Designing a minibinder for a transglycosylase SLT domain

The target is a transglycosylase SLT domain-containing protein from Gammaproteobacteria, possibly a single domain of the full protein. The site spans several helices and neighbouring loops, mixing hydrophobic side chains with polar and charged ones. The starting binder has 66 residues in three helices.

Target sequence: MYSVALAESASGRGNGSISPWPWTLRVPGLPFYAKSEDQAKAKLAEFQQQYGRAIDVGFMQVSIRWNGHRVSSPADLLDPETNVMVGAEVLSEAIQSSPNDLELGVGRYHAWEDEIRARNYGSRVLAIYRNLRDL

Starting binder: MSPQEELSRAFQRLAEVPLDDDEGQRRAADEIKRIIRENGDSGYVRALVNALEILRRALEAFERRQ

Predicted complex (target, then binder):
């Protein structure tokens, strides 16, 4: 979730700031950090017109394209508790897709079709989790 | 600097540490932990800690099924 967003940055996708935020929207190459839920809803509607379903939403950066069917409306993913619950469901399914290789399973959350990229994401996510789990 | 900006920079520094640099990762993670402890009243920090707890539960549930 937070670790997953950081793994994308560590893989060299960009040099911008990374901040897990409940009202984060990401479209290809461009994150947007809304100041309020109302601002996030307005921007989400704008992005849907411009980018269709190629939008990642919230703390877990849940993909509308691949996971929007899990909610009644894409805007539901702006609710922090809903977002984390959906993201955890997606993560659990990704892990179960690779029961003998946790790094690959975790990494499939972000990079399902590219095993090298998925392992890189998974390794980074698990390393971050390991260093922060005693909070 | 806001707790969000400070944490964003601290998480970026951790993400830049090579995966085989255990001490470097520990030091960067300790900075994150310090910022969280010092800003416990921040709504952002509380939301982040809650999200990390949910992630931890999901990973622990997976480990128990192994």
């Amino acid at each position: 979730m937070y670790s997953v967003a950081l793994a994308e940055s560590a893989s060299g996708r960009g040099n911008g700031s990374i901040s897990p935020w409940p009202w984060t929207l990401r479209v290809p190459g461009l994150p947007f950090y809304a100041k309020s839920e109302d601002q996030a809803k307005a921007k989400l509607a704008e992005f849907q017109q411009q980018y269709g379903r190629a939008i990642d939403v919230g703390f877990m950066q849940v993909s509308i394209r691949w996971n929007g069917h899990r909610v009644s409306s894409p805007a539901d993913l702006l609710d922090p508790e809903t977002n984390v619950m959906v993201g955890a469901e997606v993560l659990s399914e990704a892990i179960q897709s690779s029961p003998n290789d946790l790094e690959l399973g975790v990494g499939r959350y972000h990079a399902w079709e590219d095993e090298i990229r998925a392992r890189n994401y998974g390794s980074r996510v698990l390393a971050i989790y390991r260093n922060l789990r005693d909070l | 600097m806001s707790p969000q900006e400070e944490l964003s920079r601290a998480f970026q520094r951790l993400a830049e540490v090579p995966l085989d640099d255990d001490e470097g990762q520990r030091r960067a993670a300790d900075e994150i932990k310090r910022i969280i402890r010092e800003n416990g009243d921040s709504g952002y920090v509380r939301a982040l800690v809650n999200a990390l707890e949910i992630l931890r539960r999901a990973l622990e549930a997976f480990e128990r099924r192994q």

All structures and binding outcomes here are computed predictions, and none comes from an assay. Substitutions are always in the binder, and the residues they touch are the target's. Each trial is made from, and compared with, the current lead, initially the starting design.

Trial 1 combines F11Y, L19D and R56V. Phe11, in the binder's first helix, touches target Tyr2, Leu6 and Leu132; Leu19, in the following loop, touches Arg124; and Arg56, in the third helix, lies against Tyr129. Computed binding drops sharply. No reliable pose emerges, though adding polar groups at hydrophobic contacts is a plausible cause.

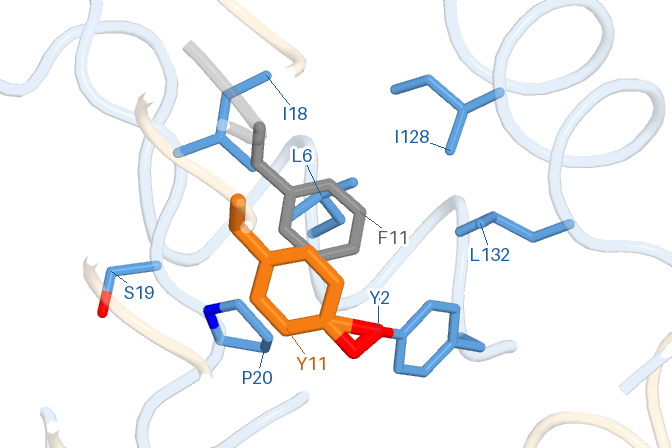
F11Y, with the old side chain in gray, the new one in orange, and target residues including Tyr2, Leu6 and Leu132 in blue. Each close-up shows one of several predicted models, with close polar atoms joined by dashes; the text goes by what most predictions agree on, which may be fewer bonds.

Trial 2 makes K33R, L48S and L52D. Lys33, in the second helix, hydrogen-bonds to the target's Asn131 backbone and forms a salt bridge with Asp134. In the third helix, Leu48 meets Tyr2 and Leu52 grazes Leu135. Computed binding goes down, and the variant cannot be placed with confidence. Polar replacements for the leucines probably spoil the helix's hydrophobic face.

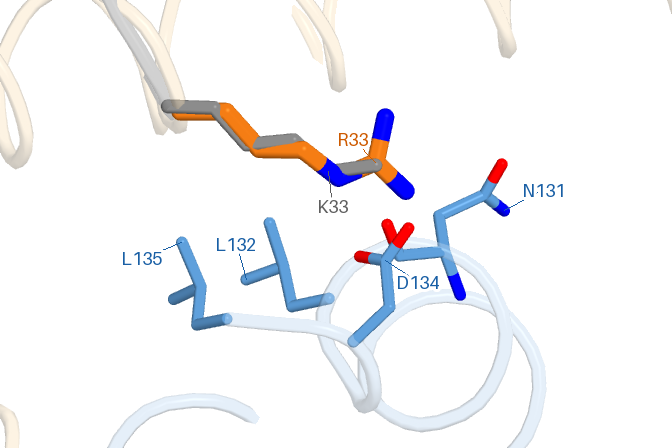
K33R, laid onto the earlier design's pose, beside target Asn131, Leu132, Asp134 and Leu135.

Trial 3 pairs L48V with A58I in the third helix, where Leu48 touches target Tyr2 and Ala58 has no steady partner. Computed binding goes up, making this the current lead. Val48 now rests on Phe59, and Ile58 reaches Ala88. The larger side chain at 58 may fill unused space, but either substitution could be responsible.

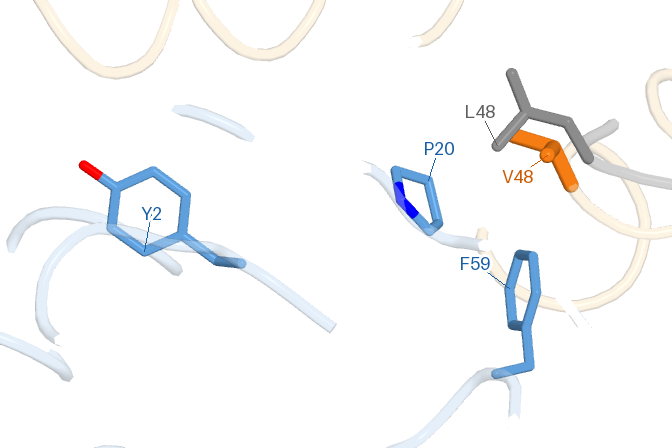
L48V near target Tyr2, Pro20 and Phe59.

Trial 4 tries Y44R and L59F in the same helix. Tyr44 lies along target Pro20, Trp21 and Pro22, bonding to the Pro20 backbone, while Leu59 sits among Leu102, Leu126 and Tyr129. The result is a large fall in computed binding. There is no dependable pose, but phenylalanine may crowd its neighbours, or arginine may suit the nonpolar loop poorly.

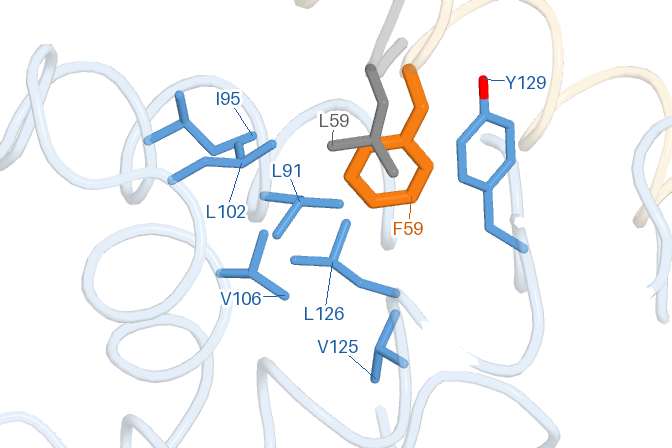
L59F among target residues including Leu102, Leu126 and Tyr129.

Trial 5 introduces L19Q and F62V. Leu19 contacts target Ser123 and Arg124, and Phe62, late in the third helix, covers Ile95 and Gln96. Computed binding declines. Gln19 hydrogen-bonds to Ser123 but leaves Arg124, Val62 retains only Ile95, and binder Val17 loses its backbone bond to Arg124. The new bond apparently does not repay these losses.

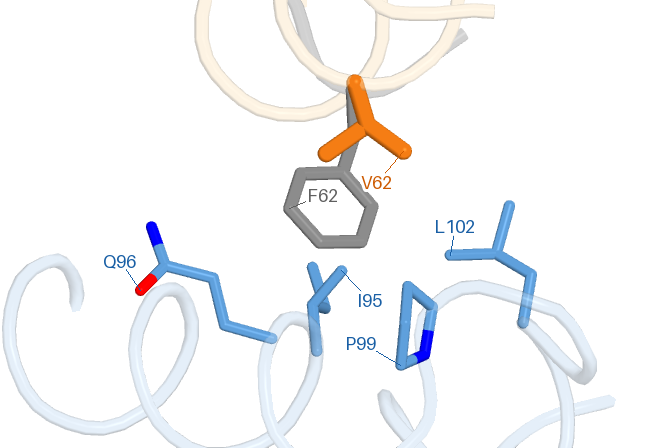
F62V beside target Ile95, Gln96, Pro99 and Leu102.

Trial 6 makes V17L and A29T. Val17 bonds to target Arg124 through the binder loop's backbone, and Ala29, in the second helix, sits against Asn131. Computed binding goes down steeply, leaving no trustworthy pose. Both replacements are larger, so crowding is one possibility.

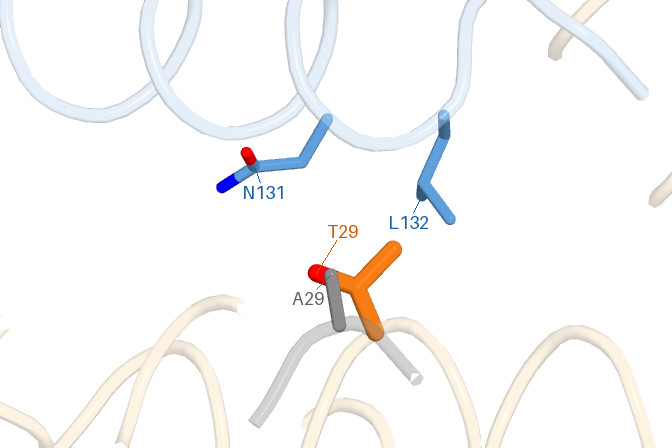
A29T next to target Asn131 and Leu132.

Trial 7 combines L19K and L59G, replacing the leucine on target Ser123 and Arg124 and the one among Leu102, Leu126 and Tyr129. This lowers computed binding. Lys19 gains a salt bridge to Glu103, but Gly59 hardly reaches Tyr129, and the binder's Val17 again loses its bond to Arg124. Glycine likely costs both packing and helix stability.

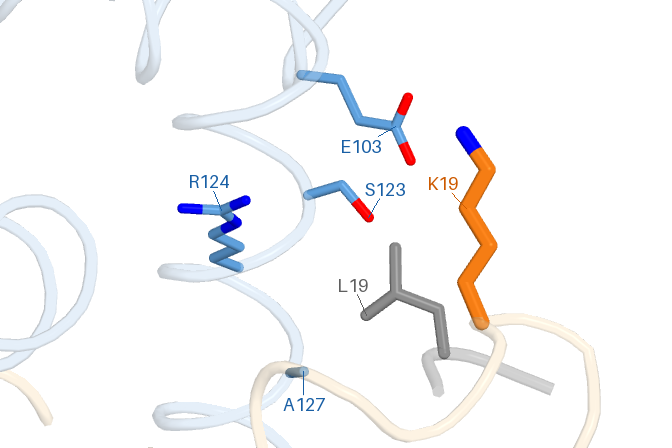
L19K with target Glu103, Ser123, Arg124 and Ala127.

Trial 8 brings I54V and F62Y to the third helix. Ile54 touches target Val84, and Phe62 touches Ile95 and Gln96. Computed binding rises, and both substitutions are carried forward. Val54 keeps Val84 and adds Met1. Tyr62 lies against Ile95, Pro99 and Leu102 and hydrogen-bonds to the Pro99 backbone. A ring with a polar tip may suit this edge of the site, although its contribution is not isolated.

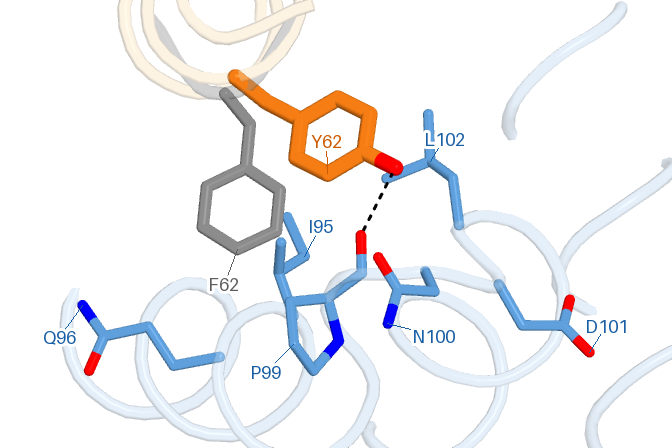
F62Y near target Ile95, Gln96, Pro99 and Leu102.

Trial 9 makes A15Q, V48F and A51M. In the current lead, first-helix Ala15 touches target Leu6 and bonds through its backbone to Arg124, Val48 touches Tyr2, and Ala51 just brushes Met1 and Val84. Computed binding goes up, and this variant becomes the current lead. Gln15 keeps the Arg124 bond and adds one to the Gly16 backbone, Phe48 meets Pro20, and Met51 spans Phe59 and Val84. Together, the larger side chains probably fill the interface better.

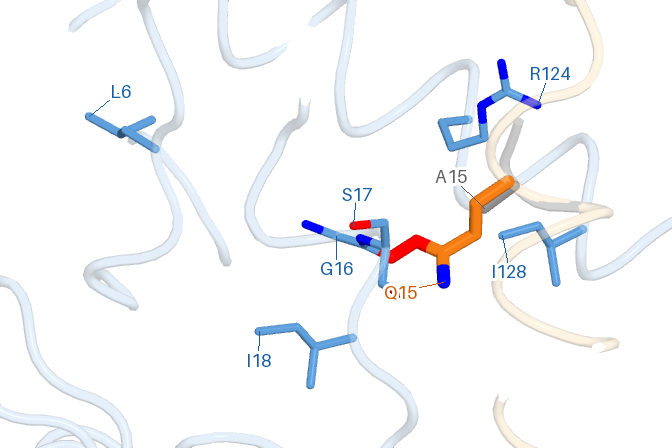
A15Q with target residues including Leu6, Gly16 and Arg124.

Trial 10 pairs F11W with Y62T. Phe11 now lies against target Pro20 and Ile128, while Tyr62 touches Ile95 and hydrogen-bonds to Gln96. Computed binding falls a long way. Trp11 keeps the same partners, whereas Thr62 touches Ile95 and Leu102 but loses Gln96. Removing the ring at 62 may hurt, echoing trial 5, and tryptophan may be too bulky at 11.

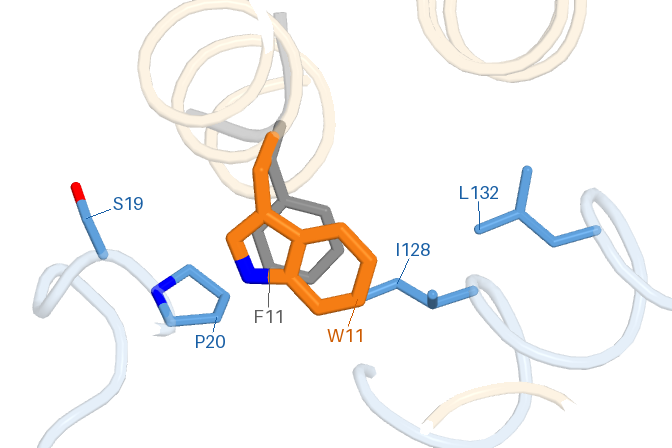
F11W beside target Ser19, Pro20, Ile128 and Leu132.

Trial 11 tries Q12S, F48L and M51V. First-helix Gln12 touches target Ser17, Phe48 touches Pro20, and Met51 touches Phe59 and Val84. There is a drop in computed binding. Ser12 and Leu48 make only glancing contact, Val51 keeps just Phe59, and binder Phe11 and Leu14 come away from target Ile128. The shorter side chains seem to leave the interface underfilled.

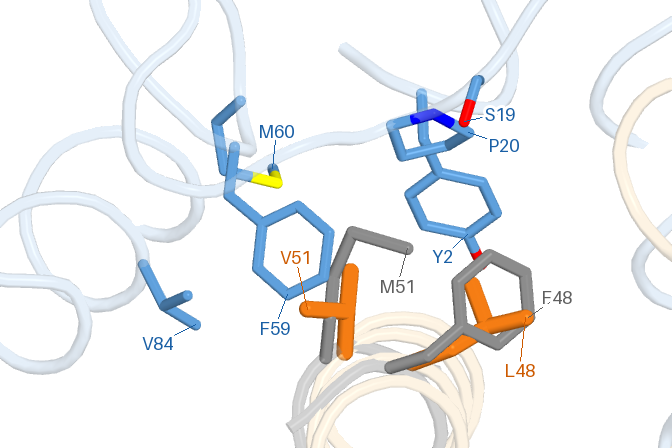
M51V and F48L near target residues including Pro20, Phe59 and Val84.

Trial 12 changes third-helix neighbours with L55Y and R56K. Leu55 rests on target Met60, and Arg56 on Tyr129 and Arg133. Computed binding decreases. Yet Tyr55 adds Met1, Leu91 and bonds to the Gly87 and Ala88 backbones, and Lys56 keeps its partners while bonding to the Arg133 backbone. Binder Glu63 loses touch with target Leu102 and Tyr129, but the contacts do not clearly explain the result.

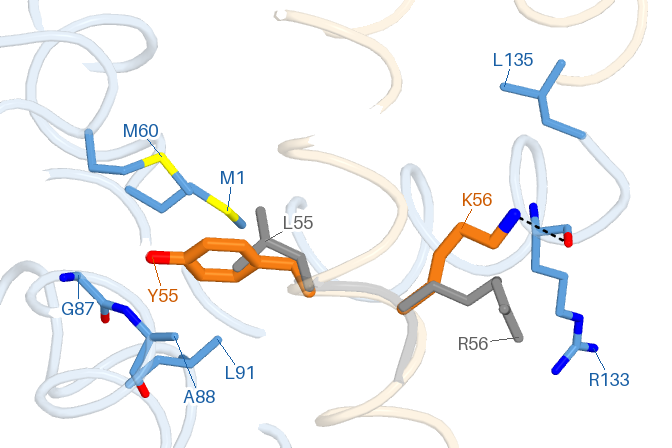
L55Y and R56K with target residues including Met60, Gly87, Ala88 and Arg133.

Trial 13 combines V17A with R56K. Val17 makes its backbone bond to target Arg124, and Arg56 lies on Tyr129 and Arg133. Computed binding goes down. Ala17 preserves the bond and Lys56 behaves as before, while binder Leu55 and Glu60 lose target Met60 and Tyr129, respectively. The shared lysine is a suspect, though neither trial isolates it.

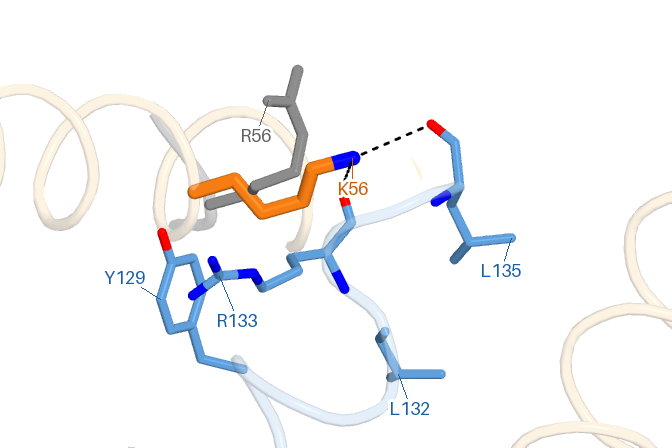
R56K beside target Tyr129, Leu132, Arg133 and Leu135.

Trial 14 makes E16V, K33R and I36R. First-helix Glu16 has no steady contact. In the second helix, Lys33 engages target Asn131, Leu132, Asp134 and Leu135, and Ile36 touches Leu135. The loss in computed binding is large. Val16 skims Arg124 and Arg36 bonds to the Leu135 backbone, but Arg33 gives up Leu132 and the Asp134 salt bridge. Positive charge alone seems insufficient at 33, where lysine's shape may matter.

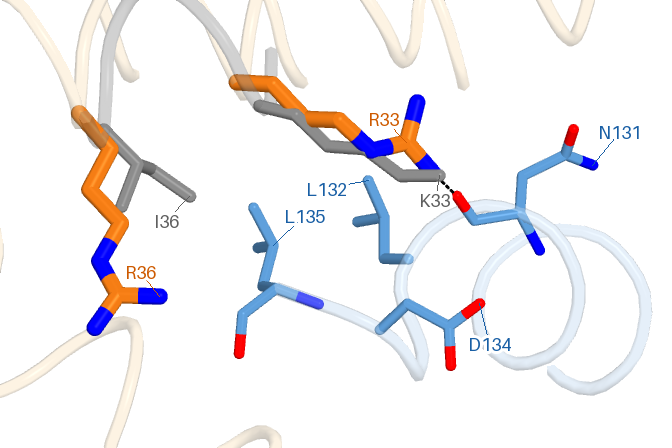
K33R and I36R against target Asn131, Leu132, Asp134 and Leu135.

Trial 15 pairs E16R with Y44Q. Glu16 lacks a steady partner, while Tyr44 bonds to the target's Pro20 backbone and touches Trp21 and Pro22. Computed binding increases, and both substitutions join the current lead. Arg16 only grazes Arg124 and Gln44 only grazes Trp23, so their own contacts explain little. Binder Glu5 and Met51 newly reach target Trp21 and Ile18, respectively, suggesting that this target loop settles differently against the binder.

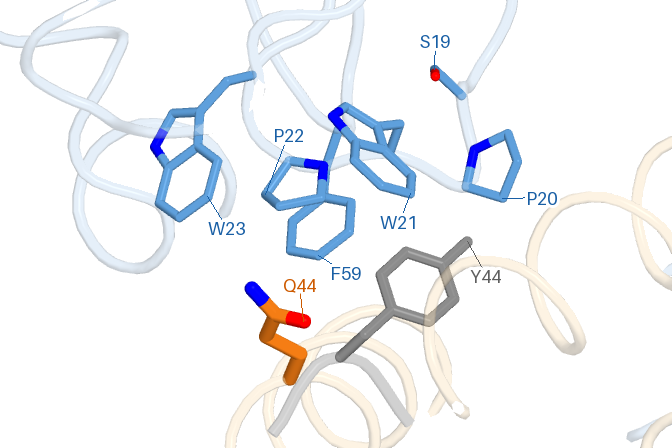
Y44Q near target Pro20, Trp21, Pro22 and Trp23.

Trial 16 introduces Q25S, A29F and Q66K. Second-helix Gln25 hydrogen-bonds to target Asn131, Ala29 sits against the same residue, and terminal Gln66 brushes Asn100. Computed binding comes out lower. Phe29 spreads across Ala127, Ile128, Asn131 and Leu132, but Ser25 and Lys66 hold no steady contact, and binder Leu14 loses Ile128. The ring may displace existing packing, compounding the lost hydrogen bond.

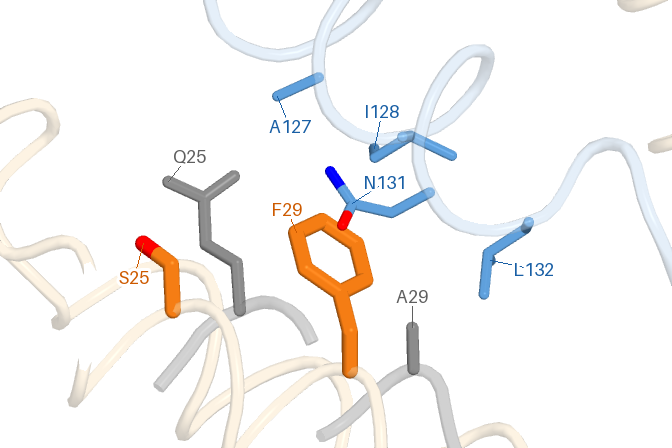
A29F and Q25S with target Ala127, Ile128, Asn131 and Leu132.

Trial 17 tries I32F, F48W and I58M. Second-helix Ile32 touches target Leu132, Phe48 touches Pro20 and Phe59, and Ile58 touches Ala88. Computed binding goes down sharply. All these partners remain and Met58 adds Leu91 and Ser92, although binder Ser8, Met51 and Arg56 lose target Pro20, Ile18 and Arg133, respectively. Overpacking is plausible, but the contacts hardly account for so large a fall.

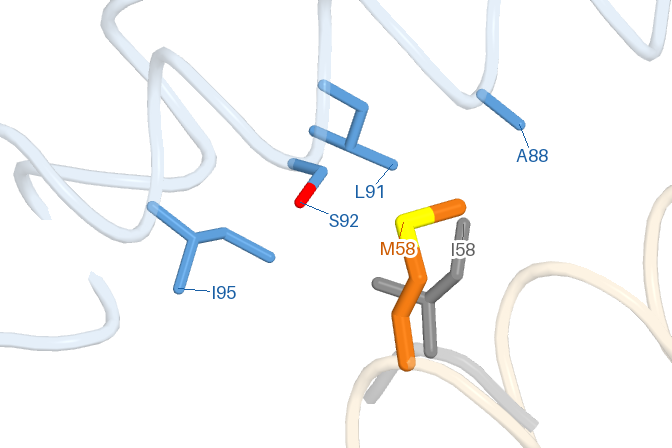
I58M beside target Ala88, Leu91, Ser92 and Ile95.

The best design overall is the one from trial 15, carrying A15Q, E16R, Y44Q, L48F, A51M, I54V, A58I and F62Y relative to the start. Its computed binding is far above the starting design's, and its interface is predicted with confidence.

Final binder: MSPQEELSRAFQRLQRVPLDDDEGQRRAADEIKRIIRENGDSGQVRAFVNMLEVLRRILEAYERRQ

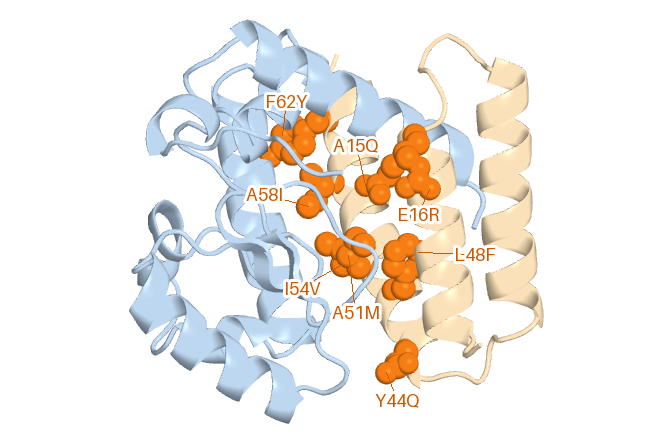
The whole final complex, with the target in pale blue, the binder in pale orange and side chains that differ from the start as orange spheres.

The predictions favor a binder whose third helix presents a well-fitted hydrophobic face: phenylalanine at 48 for target Pro20 and Phe59, methionine at 51 for Ile18, Phe59 and Val84, valine at 54 for Val84, leucine at 55 for Met60, and isoleucine at 58 for Ala88. They also favor tyrosine at 62, offering a ring to target Ile95 and a hydrogen bond to Gln96, with binder Arg56, Leu59 and Glu63 gathered around target Tyr129. Position 44 need not be aromatic.

Elsewhere, the favored binder keeps Phe11 between target Pro20 and Ile128, Gln15 bonding to the backbone of the nearby target loop, and Val17 and Leu19 at target Arg124. Along the target's tail, from Asn131 to Leu135, it offers a hydrogen-bonding Gln25, a small Ala29, isoleucines at 32 and 36, and Lys33 for the salt bridge to target Asp134.

Because substitutions always come in groups, these preferences are inferences. On that footing, the predictions argue against polar replacements for binder Leu19, Phe48 or Leu52, removing the ring at 62, tryptophan at 11 or 48, extra bulk at 29, and swapping lysine and arginine at 33 or 56. Added contacts often accompany lower computed binding when established ones are lost, so each substitution is best judged across the whole interface.